The target is a Rap1a immunity protein domain-containing protein from Sphingopyxis.

Target sequence: MSVAAFLARAASVERLGPLALATPQGHRLKSEVIAAGKRYKARIDAQRKAGRKTTSCPPETGTLTPDQWLAHLRSYPAAARRSVSINTAFDALMKKRYPCPA

Starting nanobody, numbered sequentially along the chain: QVQLVETGGGLVQPGGSLRLSCTASGFTEDDFHDHWVRQAPGKGLEWLSSIGTRDGTTSYADSVKGRFTISRDNAKNTLYLQMNSLQPDDTAVYFCARVTIHVYGSFDLYWGQGTQVTVSS

This is the structural model for those sequences.
Amino acid sequence: MSVAAFLARAASVERLGPLALATPQGHRLKSEVIAAGKRYKARIDAQRKAGRKTTSCPPETGTLTPDQWLAHLRSYPAAARRSVSINTAFDALMKKRYPCPA
Amino acid sequence: QVQLVETGGGLVQPGGSLRLSCTASGFTEDDFHDHWVRQAPGKGLEWLSSIGTRDGTTSYADSVKGRFTISRDNAKNTLYLQMNSLQPDDTAVYFCARVTIHVYGSFDLYWGQGTQVTVSS
Repeated sequence: MSVAAFLARAASVERLGPLALATPQGHRLKSEVIAAGKRYKARIDAQRKAGRKTTSCPPETGTLTPDQWLAHLRSYPAAARRSVSINTAFDALMKKRYPCPA
Repeated sequence: QVQLVETGGGLVQPGGSLRLSCTASGFTEDDFHDHWVRQAPGKGLEWLSSIGTRDGTTSYADSVKGRFTISRDNAKNTLYLQMNSLQPDDTAVYFCARVTIHVYGSFDLYWGQGTQVTVSS
């Protein structure tokens, strides 16, 4: 799912604002964010198992809110949103939020 | 066990004010967004406001901007909603909610039991 598609679907369940992801109507959006996090975990785990430096360094209990997620997606210029996947956006957010020490 | 508990609801006349509280307990993380949501009689849920527990960033629905103020006391782990200029259509059950996404692919949403606000002459 692209950033644009995610934001368009989020707008269609607007009565709950940032909580839209937490409703039955927002189940697709919730599933997409969960899937993005699981793909990110798989990448981080593979990097660690290979003994490589990870692309980002979250804590074991790393968290993110729907408001923070949506704000990050909205930070993409409107012209770019259709060419950026939510998986790419998730990775970029983790790198920004949890940079590894130098 | 985690818990959210709302207090401060009641009966108030039109034009009046109330302050709602929501106390959180049992949470081990400290980076959430806390929210106020209401449900009027026979209506669906309506999001009102949110605040970041770490960064203090606030947002409001257009229907309540200028009348309602969200705040937190982090030392007491308590979320507040100051409601001014209340009108009969503000009559609802008010819930606090706390939400987080775990970056490794899970999603948590917590609700309180709600507190009744009634605005009536």

All structures and effects described here come from computational prediction, not measurement, and real binding may differ.

The first design carried R54E/F107L. The binder's Arg54, in CDR2, had no stable partner, while Phe107, in CDR3, lay against the target's Leu21, Ala22, Lys30 and Ile34. Predicted binding was improved, and this design became the reference, the best so far and the basis for further substitutions. Leu107 kept the same neighbours, suggesting that this patch did not require an aromatic ring, and Glu54 found no lasting partner. The contacts did not explain the gain or show which substitution supplied it.

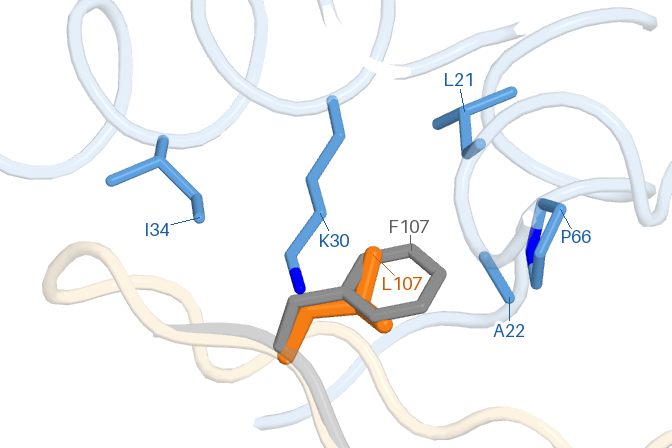
F107L is shown with the old side chain in gray, the new one in orange, and target residues including Leu21, Ala22, Lys30 and Ile34 in blue. Here and below, any dashes link polar atoms that lie close in one sampled model; some don't hold up in repeat predictions, and the text doesn't count them.

S106I replaced a CDR3 serine that only grazed the target's Ile34. The result was a large predicted loss. Ile106 made no consistent contact, and the backbone hydrogen bond between the binder's Trp47 and the target's Arg15 disappeared. The branched side chain may have shifted the loop without burying any useful surface.

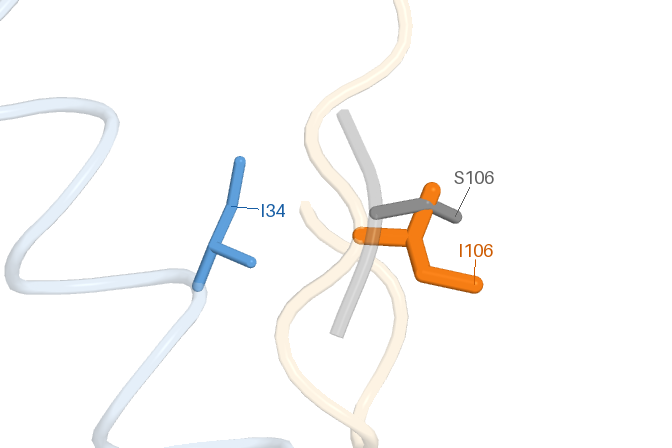
S106I is shown beside the target's Ile34.

V103N changed a CDR3 valine that nestled among the target's Pro58, Gly62, Thr63, Leu64 and Met94, its backbone hydrogen-bonded to that of Gly62. Predicted binding was far weaker, and the binder could not be placed reliably. Burying a polar amide probably cost more than this partly nonpolar site could repay.

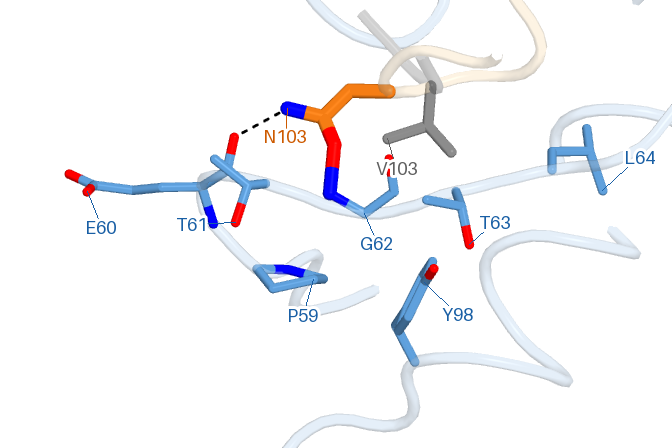
V103N is shown along the target's Pro59 to Leu64 stretch and Tyr98.

V103Q put a longer amide in place of the same valine, beside the target's Gly62 and Met94. This design scored far below the reference. No dependable bound arrangement emerged, so extra reach apparently could not make up for the loss of a compact hydrophobic group.

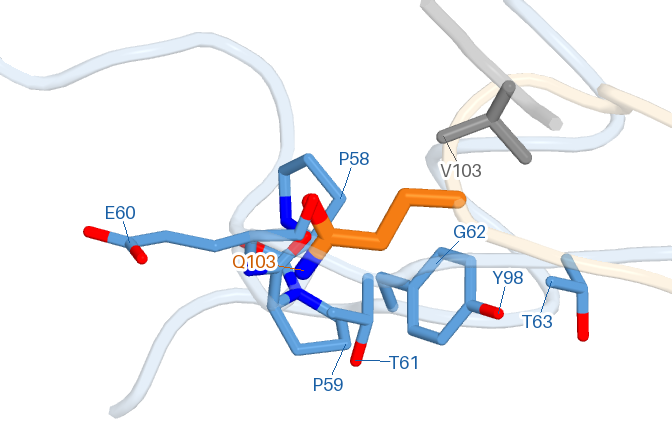
V103Q is overlaid on the reference complex, near the target's Pro58 to Thr63 and Tyr98.

In H33G/L107R, the binder's His33, in CDR1, had hydrogen-bonded to the target's Thr65 and touched Asp67 and Gln68, while Leu107 had covered the target patch around Leu21 and Ile34. The pair was predicted to weaken binding greatly. The modelled complex was too uncertain to read, but either removing the histidine ring or bringing a positive charge near the target's Lys30 could have been responsible.

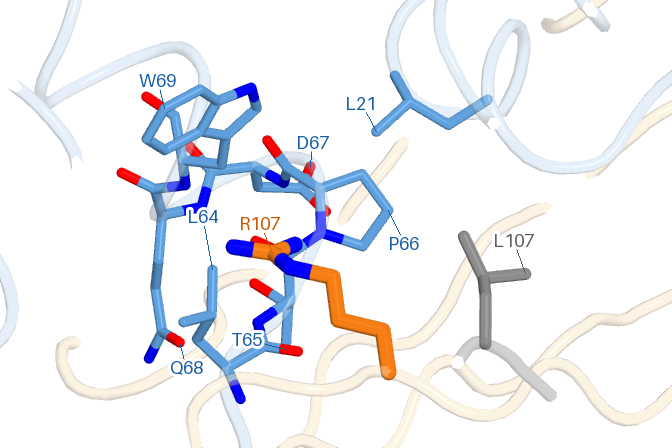
L107R is overlaid on the reference complex, with the target's Leu21 and Leu64 to Trp69.

H35Q/L107K changed that leucine again, along with the binder's His35, which rested on the target's Pro18 and Leu19 and hydrogen-bonded to Asp67. Predicted binding was sharply reduced, with no trustworthy placement of the binder. Both designs with a positive charge at 107 fitted a preference for nonpolar contact there, though neither tested it alone.

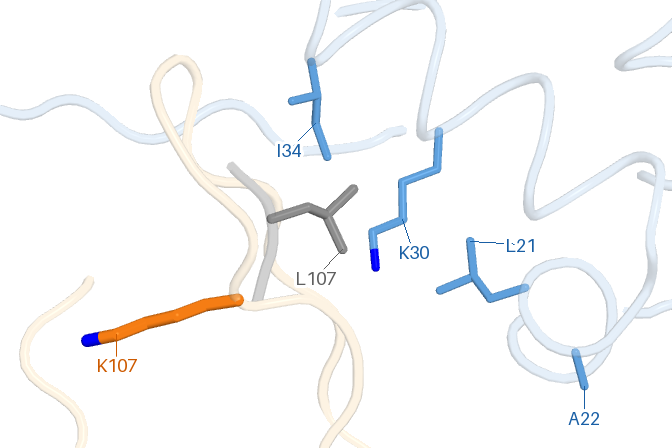
L107K is shown among the target's Leu21, Ala22, Lys30 and Ile34.

Next came D31Y/G105T. The binder's Asp31, in CDR1, formed a hydrogen bond with the target's Gln68 and a salt bridge with Arg97, and Gly105, in CDR3, skimmed the target helix at Ile34, Gly37 and Lys38. The design scored far below the reference. Tyr31 leaned on Gln68 and Arg97 without either polar bond, and Thr105 made only faint contact. Lost bonding or a less accommodating CDR3 backbone might account for the result.

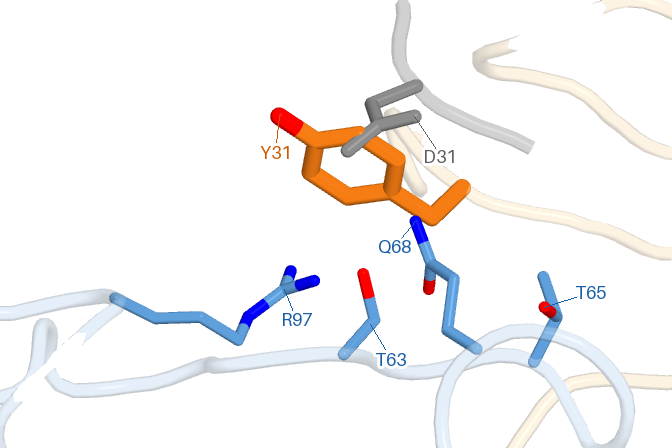
D31Y is shown with the target's Thr63, Thr65, Gln68 and Arg97.

D31N exchanged the same aspartate, partner to the target's Gln68 and Arg97, for its neutral amide. It was predicted to strengthen binding greatly, and this design became the reference. Asn31 kept the Gln68 hydrogen bond but gave up the salt bridge. Elsewhere, the binder's Glu29, His33 and Leu45 gained contact with the target's Thr63, Pro66 and Leu19, respectively, while some hydrogen bonds vanished. A neutral residue may be cheaper to shield from water here, although the contacts alone did not explain so large a gain.

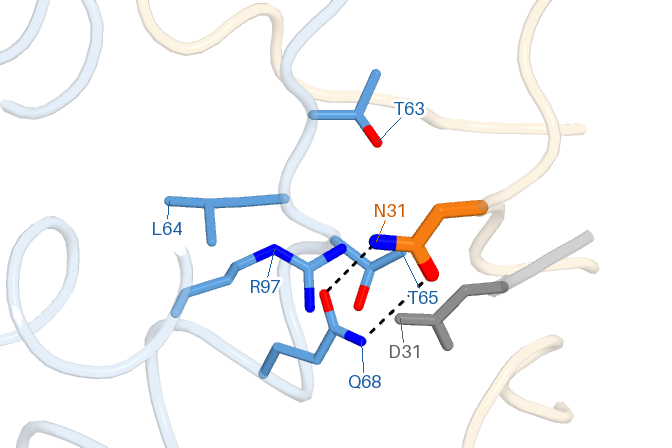
D31N is shown near the target's Thr63 to Thr65, Gln68 and Arg97.

V103N/G105A altered the binder's valine beside the target's Gly62 and Met94, together with its glycine facing the target's Gly37. A large predicted loss followed, and the binder's position was left unresolved. Asn103 had done similar damage alone, so this said little about Ala105.

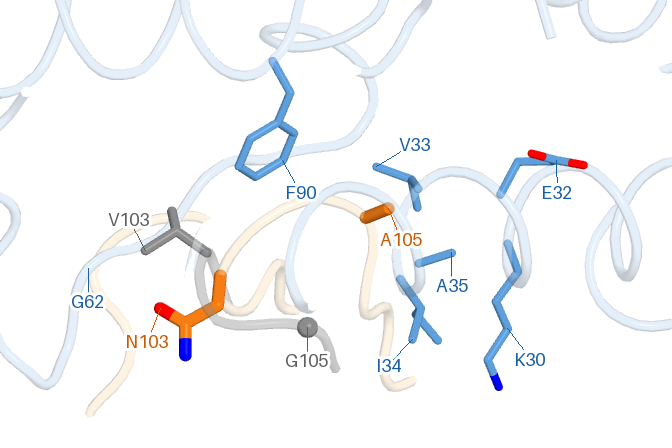
V103N/G105A is overlaid on the reference complex, with target residues including Val33, Ile34, Gly62 and Phe90.

H35L/Y104I replaced the binder's His35, now touching only the target's Pro18, and Tyr104, which spread across the target's Tyr40, Lys41, Pro58 and Glu60. Predicted binding was much weaker. Leu35 reached both Pro18 and Leu19, but Ile104 retained only Lys41. Losing the broad ring that spanned a target helix and loop was a plausible cause, though the two substitutions were not separated.

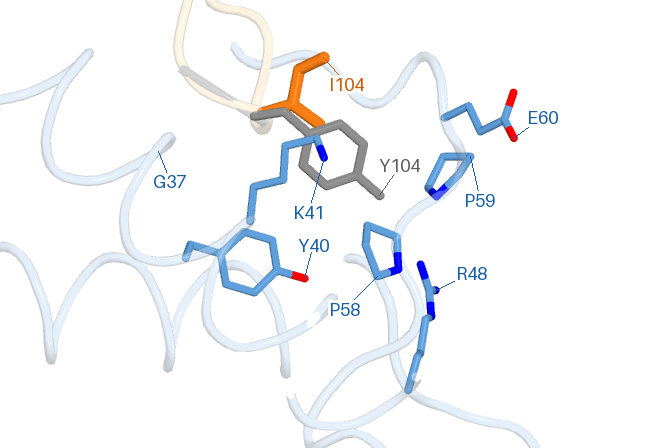
Y104I is shown with target residues including Tyr40, Lys41, Pro58 and Glu60.

In N31D/H33T, the binder's Asn31 had bonded to the target's Gln68, and His33 had lain over the target's Thr65, Pro66 and Asp67. This design scored below the reference. Asp31 regained its salt bridge to the target's Arg97 as the binder's Glu54 lost its own, and Thr33 only brushed the histidine's former partners. Reversing the earlier gain at 31 probably contributed, and thinner packing at 33 may have too.

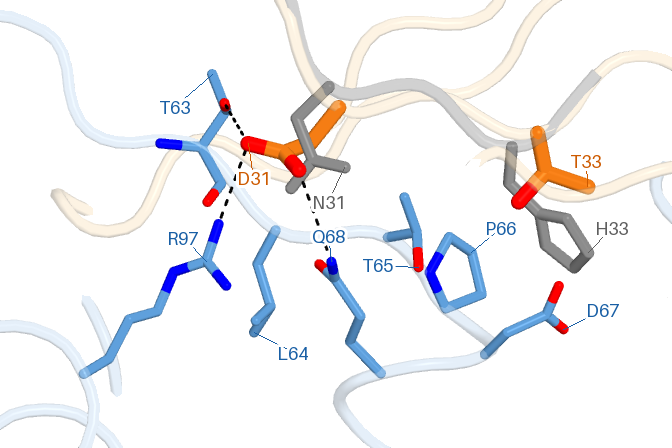
N31D/H33T is shown along the target's Thr63 to Gln68 and Arg97.

V99Y/G105A enlarged two CDR3 residues: Val99, which sat on the target's Pro66, and Gly105, which lightly met the target's Ile34, Gly37 and Lys38. Predicted binding was greatly reduced. Tyr99 left Pro66 for the target's Pro18 and Leu21, while Ala105 pressed more closely on the helix. Either position may have had too little room, since closer contact is not always favorable.

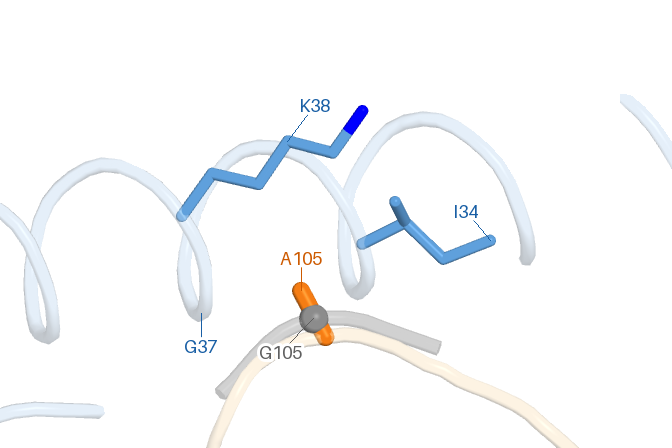
G105A is shown facing the target's Ile34, Gly37 and Lys38.

H33Y/L109A changed the binder's histidine over the target's Thr65 to Asp67 and a CDR3 leucine against the target's Leu21. Together they brought a large predicted loss. Tyr33 no longer touched Pro66, and Ala109 just reached the target's Ala22. Both gave up nonpolar contact, so either could have been the cause.

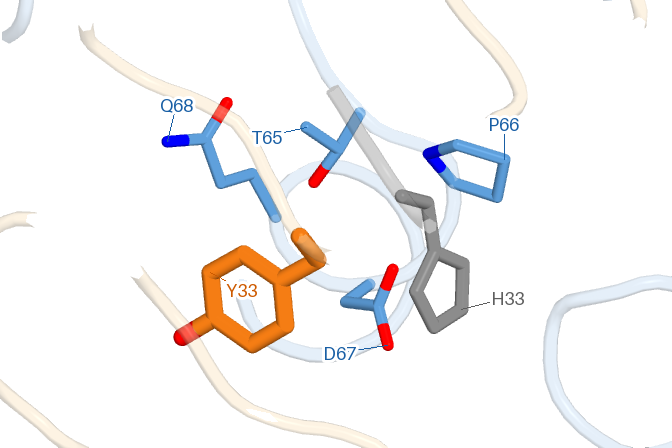
H33Y is shown beside the target's Thr65 to Gln68.

I101V/V103M altered two CDR3 residues whose backbones paired with the target's Leu64 and Gly62, respectively. Ile101 also fitted against the target's Val33 and Pro66, and Val103 against its Pro58 and Met94. The design scored far below the reference and yielded no reliable complex. Both replacements were hydrophobic, which suggested that shape also mattered at one or both positions.

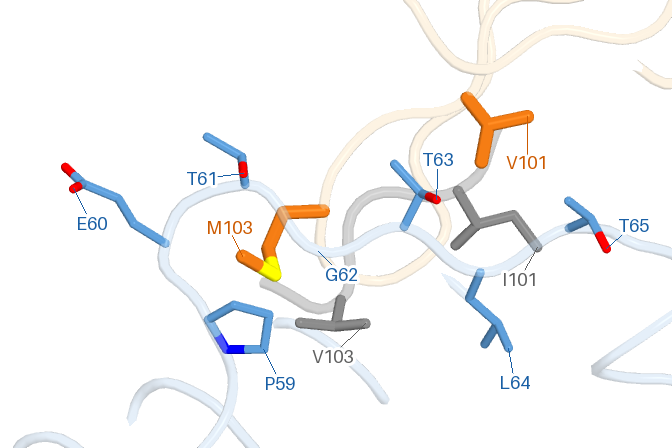
I101V/V103M is shown along the target's Pro59 to Thr65.

N31Y, on its own, replaced the binder's amide that hydrogen-bonded to the target's Gln68. Predicted binding was weaker. Tyr31 touched Gln68 without bonding to it, consistent with a site that preferred a small, neutral hydrogen-bonding group to a ring.

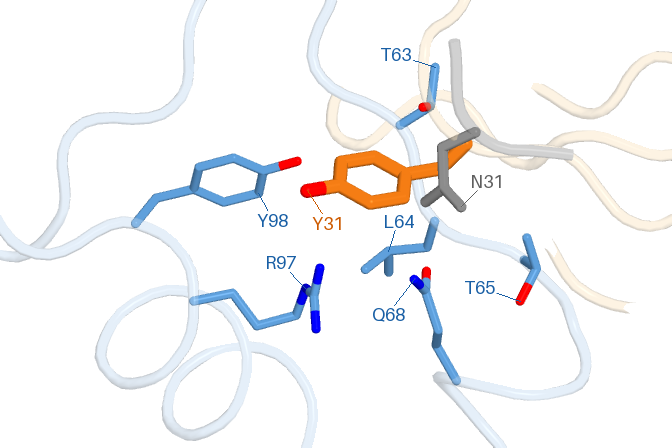
N31Y is shown with target residues including Thr63, Gln68, Arg97 and Tyr98.

D55R reversed the charge of a CDR2 aspartate lying close to the target's similarly negative Asp67. Predicted binding was essentially unchanged, and the reference was kept. Arg55 found no steady partner; the binder's Thr53 gained a hydrogen bond to the target's Gln68, while Glu54 lost its salt bridge to the target's Arg97. That loss may have offset any relief from repulsion.

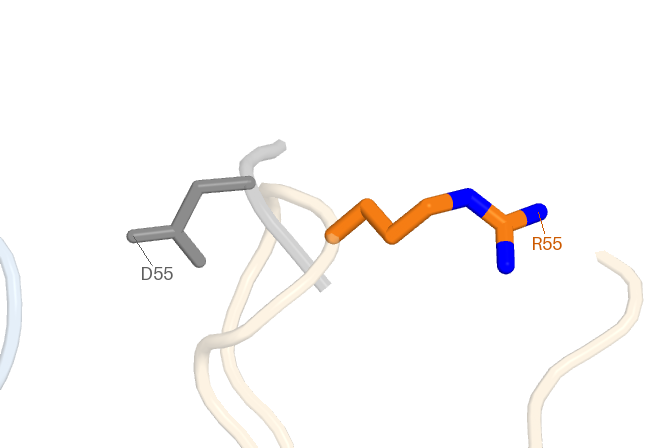
D55R is shown with the old binder overlaid on the new complex and no target residue close enough to draw.

V103N/Y104Q put amides in place of the binder's valine by the target's Gly62 and Met94 and its tyrosine by the target's Tyr40 and Lys41. The pair was predicted to weaken binding severely, and no convincing docked structure resulted. This matched every other design carrying Asn103, leaving the effect of Gln104 unknown.

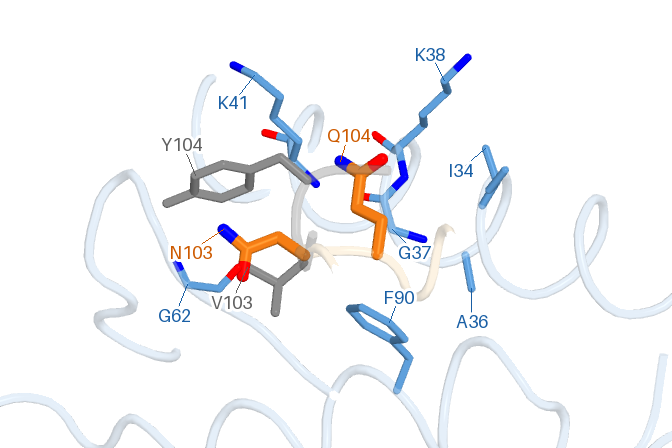
V103N/Y104Q is overlaid on the reference complex, with target residues including Gly37, Lys38, Lys41 and Gly62.

H33Q/T100A replaced the binder's His33, resting on the target's Thr65, Pro66 and Asp67, and Thr100, in CDR3, which scarcely met the target's Thr63 and Leu64. Predicted binding was stronger, and both substitutions were kept. Gln33 preserved the packing and added a hydrogen bond to Asp67. Ala100 settled against Thr63, which also gained contact with the binder's His102 and a hydrogen bond from the Asn31 backbone. The flexible amide, the smaller alanine or both may have allowed a closer fit to this target loop.

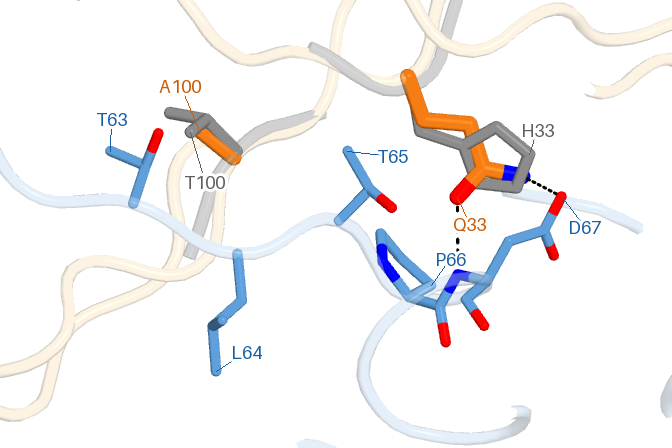
H33Q/T100A is shown along the target's Thr63 to Asp67.

That design was the best overall. It carried D31N/H33Q/R54E/T100A/F107L, its interface was modelled with confidence, and its predicted binding was far stronger than that of the starting nanobody.

Final sequence: QVQLVETGGGLVQPGGSLRLSCTASGFTEDNFQDHWVRQAPGKGLEWLSSIGTEDGTTSYADSVKGRFTISRDNAKNTLYLQMNSLQPDDTAVYFCARVAIHVYGSLDLYWGQGTQVTVSS

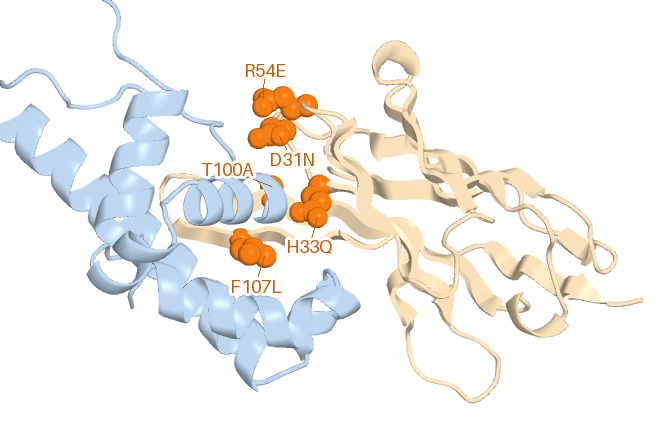
The whole final complex is shown with the target in pale blue, the binder in pale orange, and side chains that differ from the start as orange spheres.

Against this target, the predictions favored a CDR3 that pairs its backbone with the target's Gly62 and Leu64 through branched, hydrophobic Val103 and Ile101. In CDR1 they favored neutral amides: Asn31 bonding to the target's Gln68 and, on less direct evidence, Gln33 bonding to its Asp67. Paired substitutions also pointed to an aromatic ring at binder position 104, leucines at 107 and 109, and compact residues at 99, 100 and 105. The binder's Glu54 ended up paired with the target's Arg97, and its framework residues Val37, Leu45, Trp47 and Trp111, never varied, covered the target's Leu16 to Leu19.

The predictions most clearly disfavored an amide at binder position 103, isoleucine at 106, and aspartate or tyrosine in place of Asn31. With less certainty, they also argued against positive charge at 107 and added bulk at 99 or 105.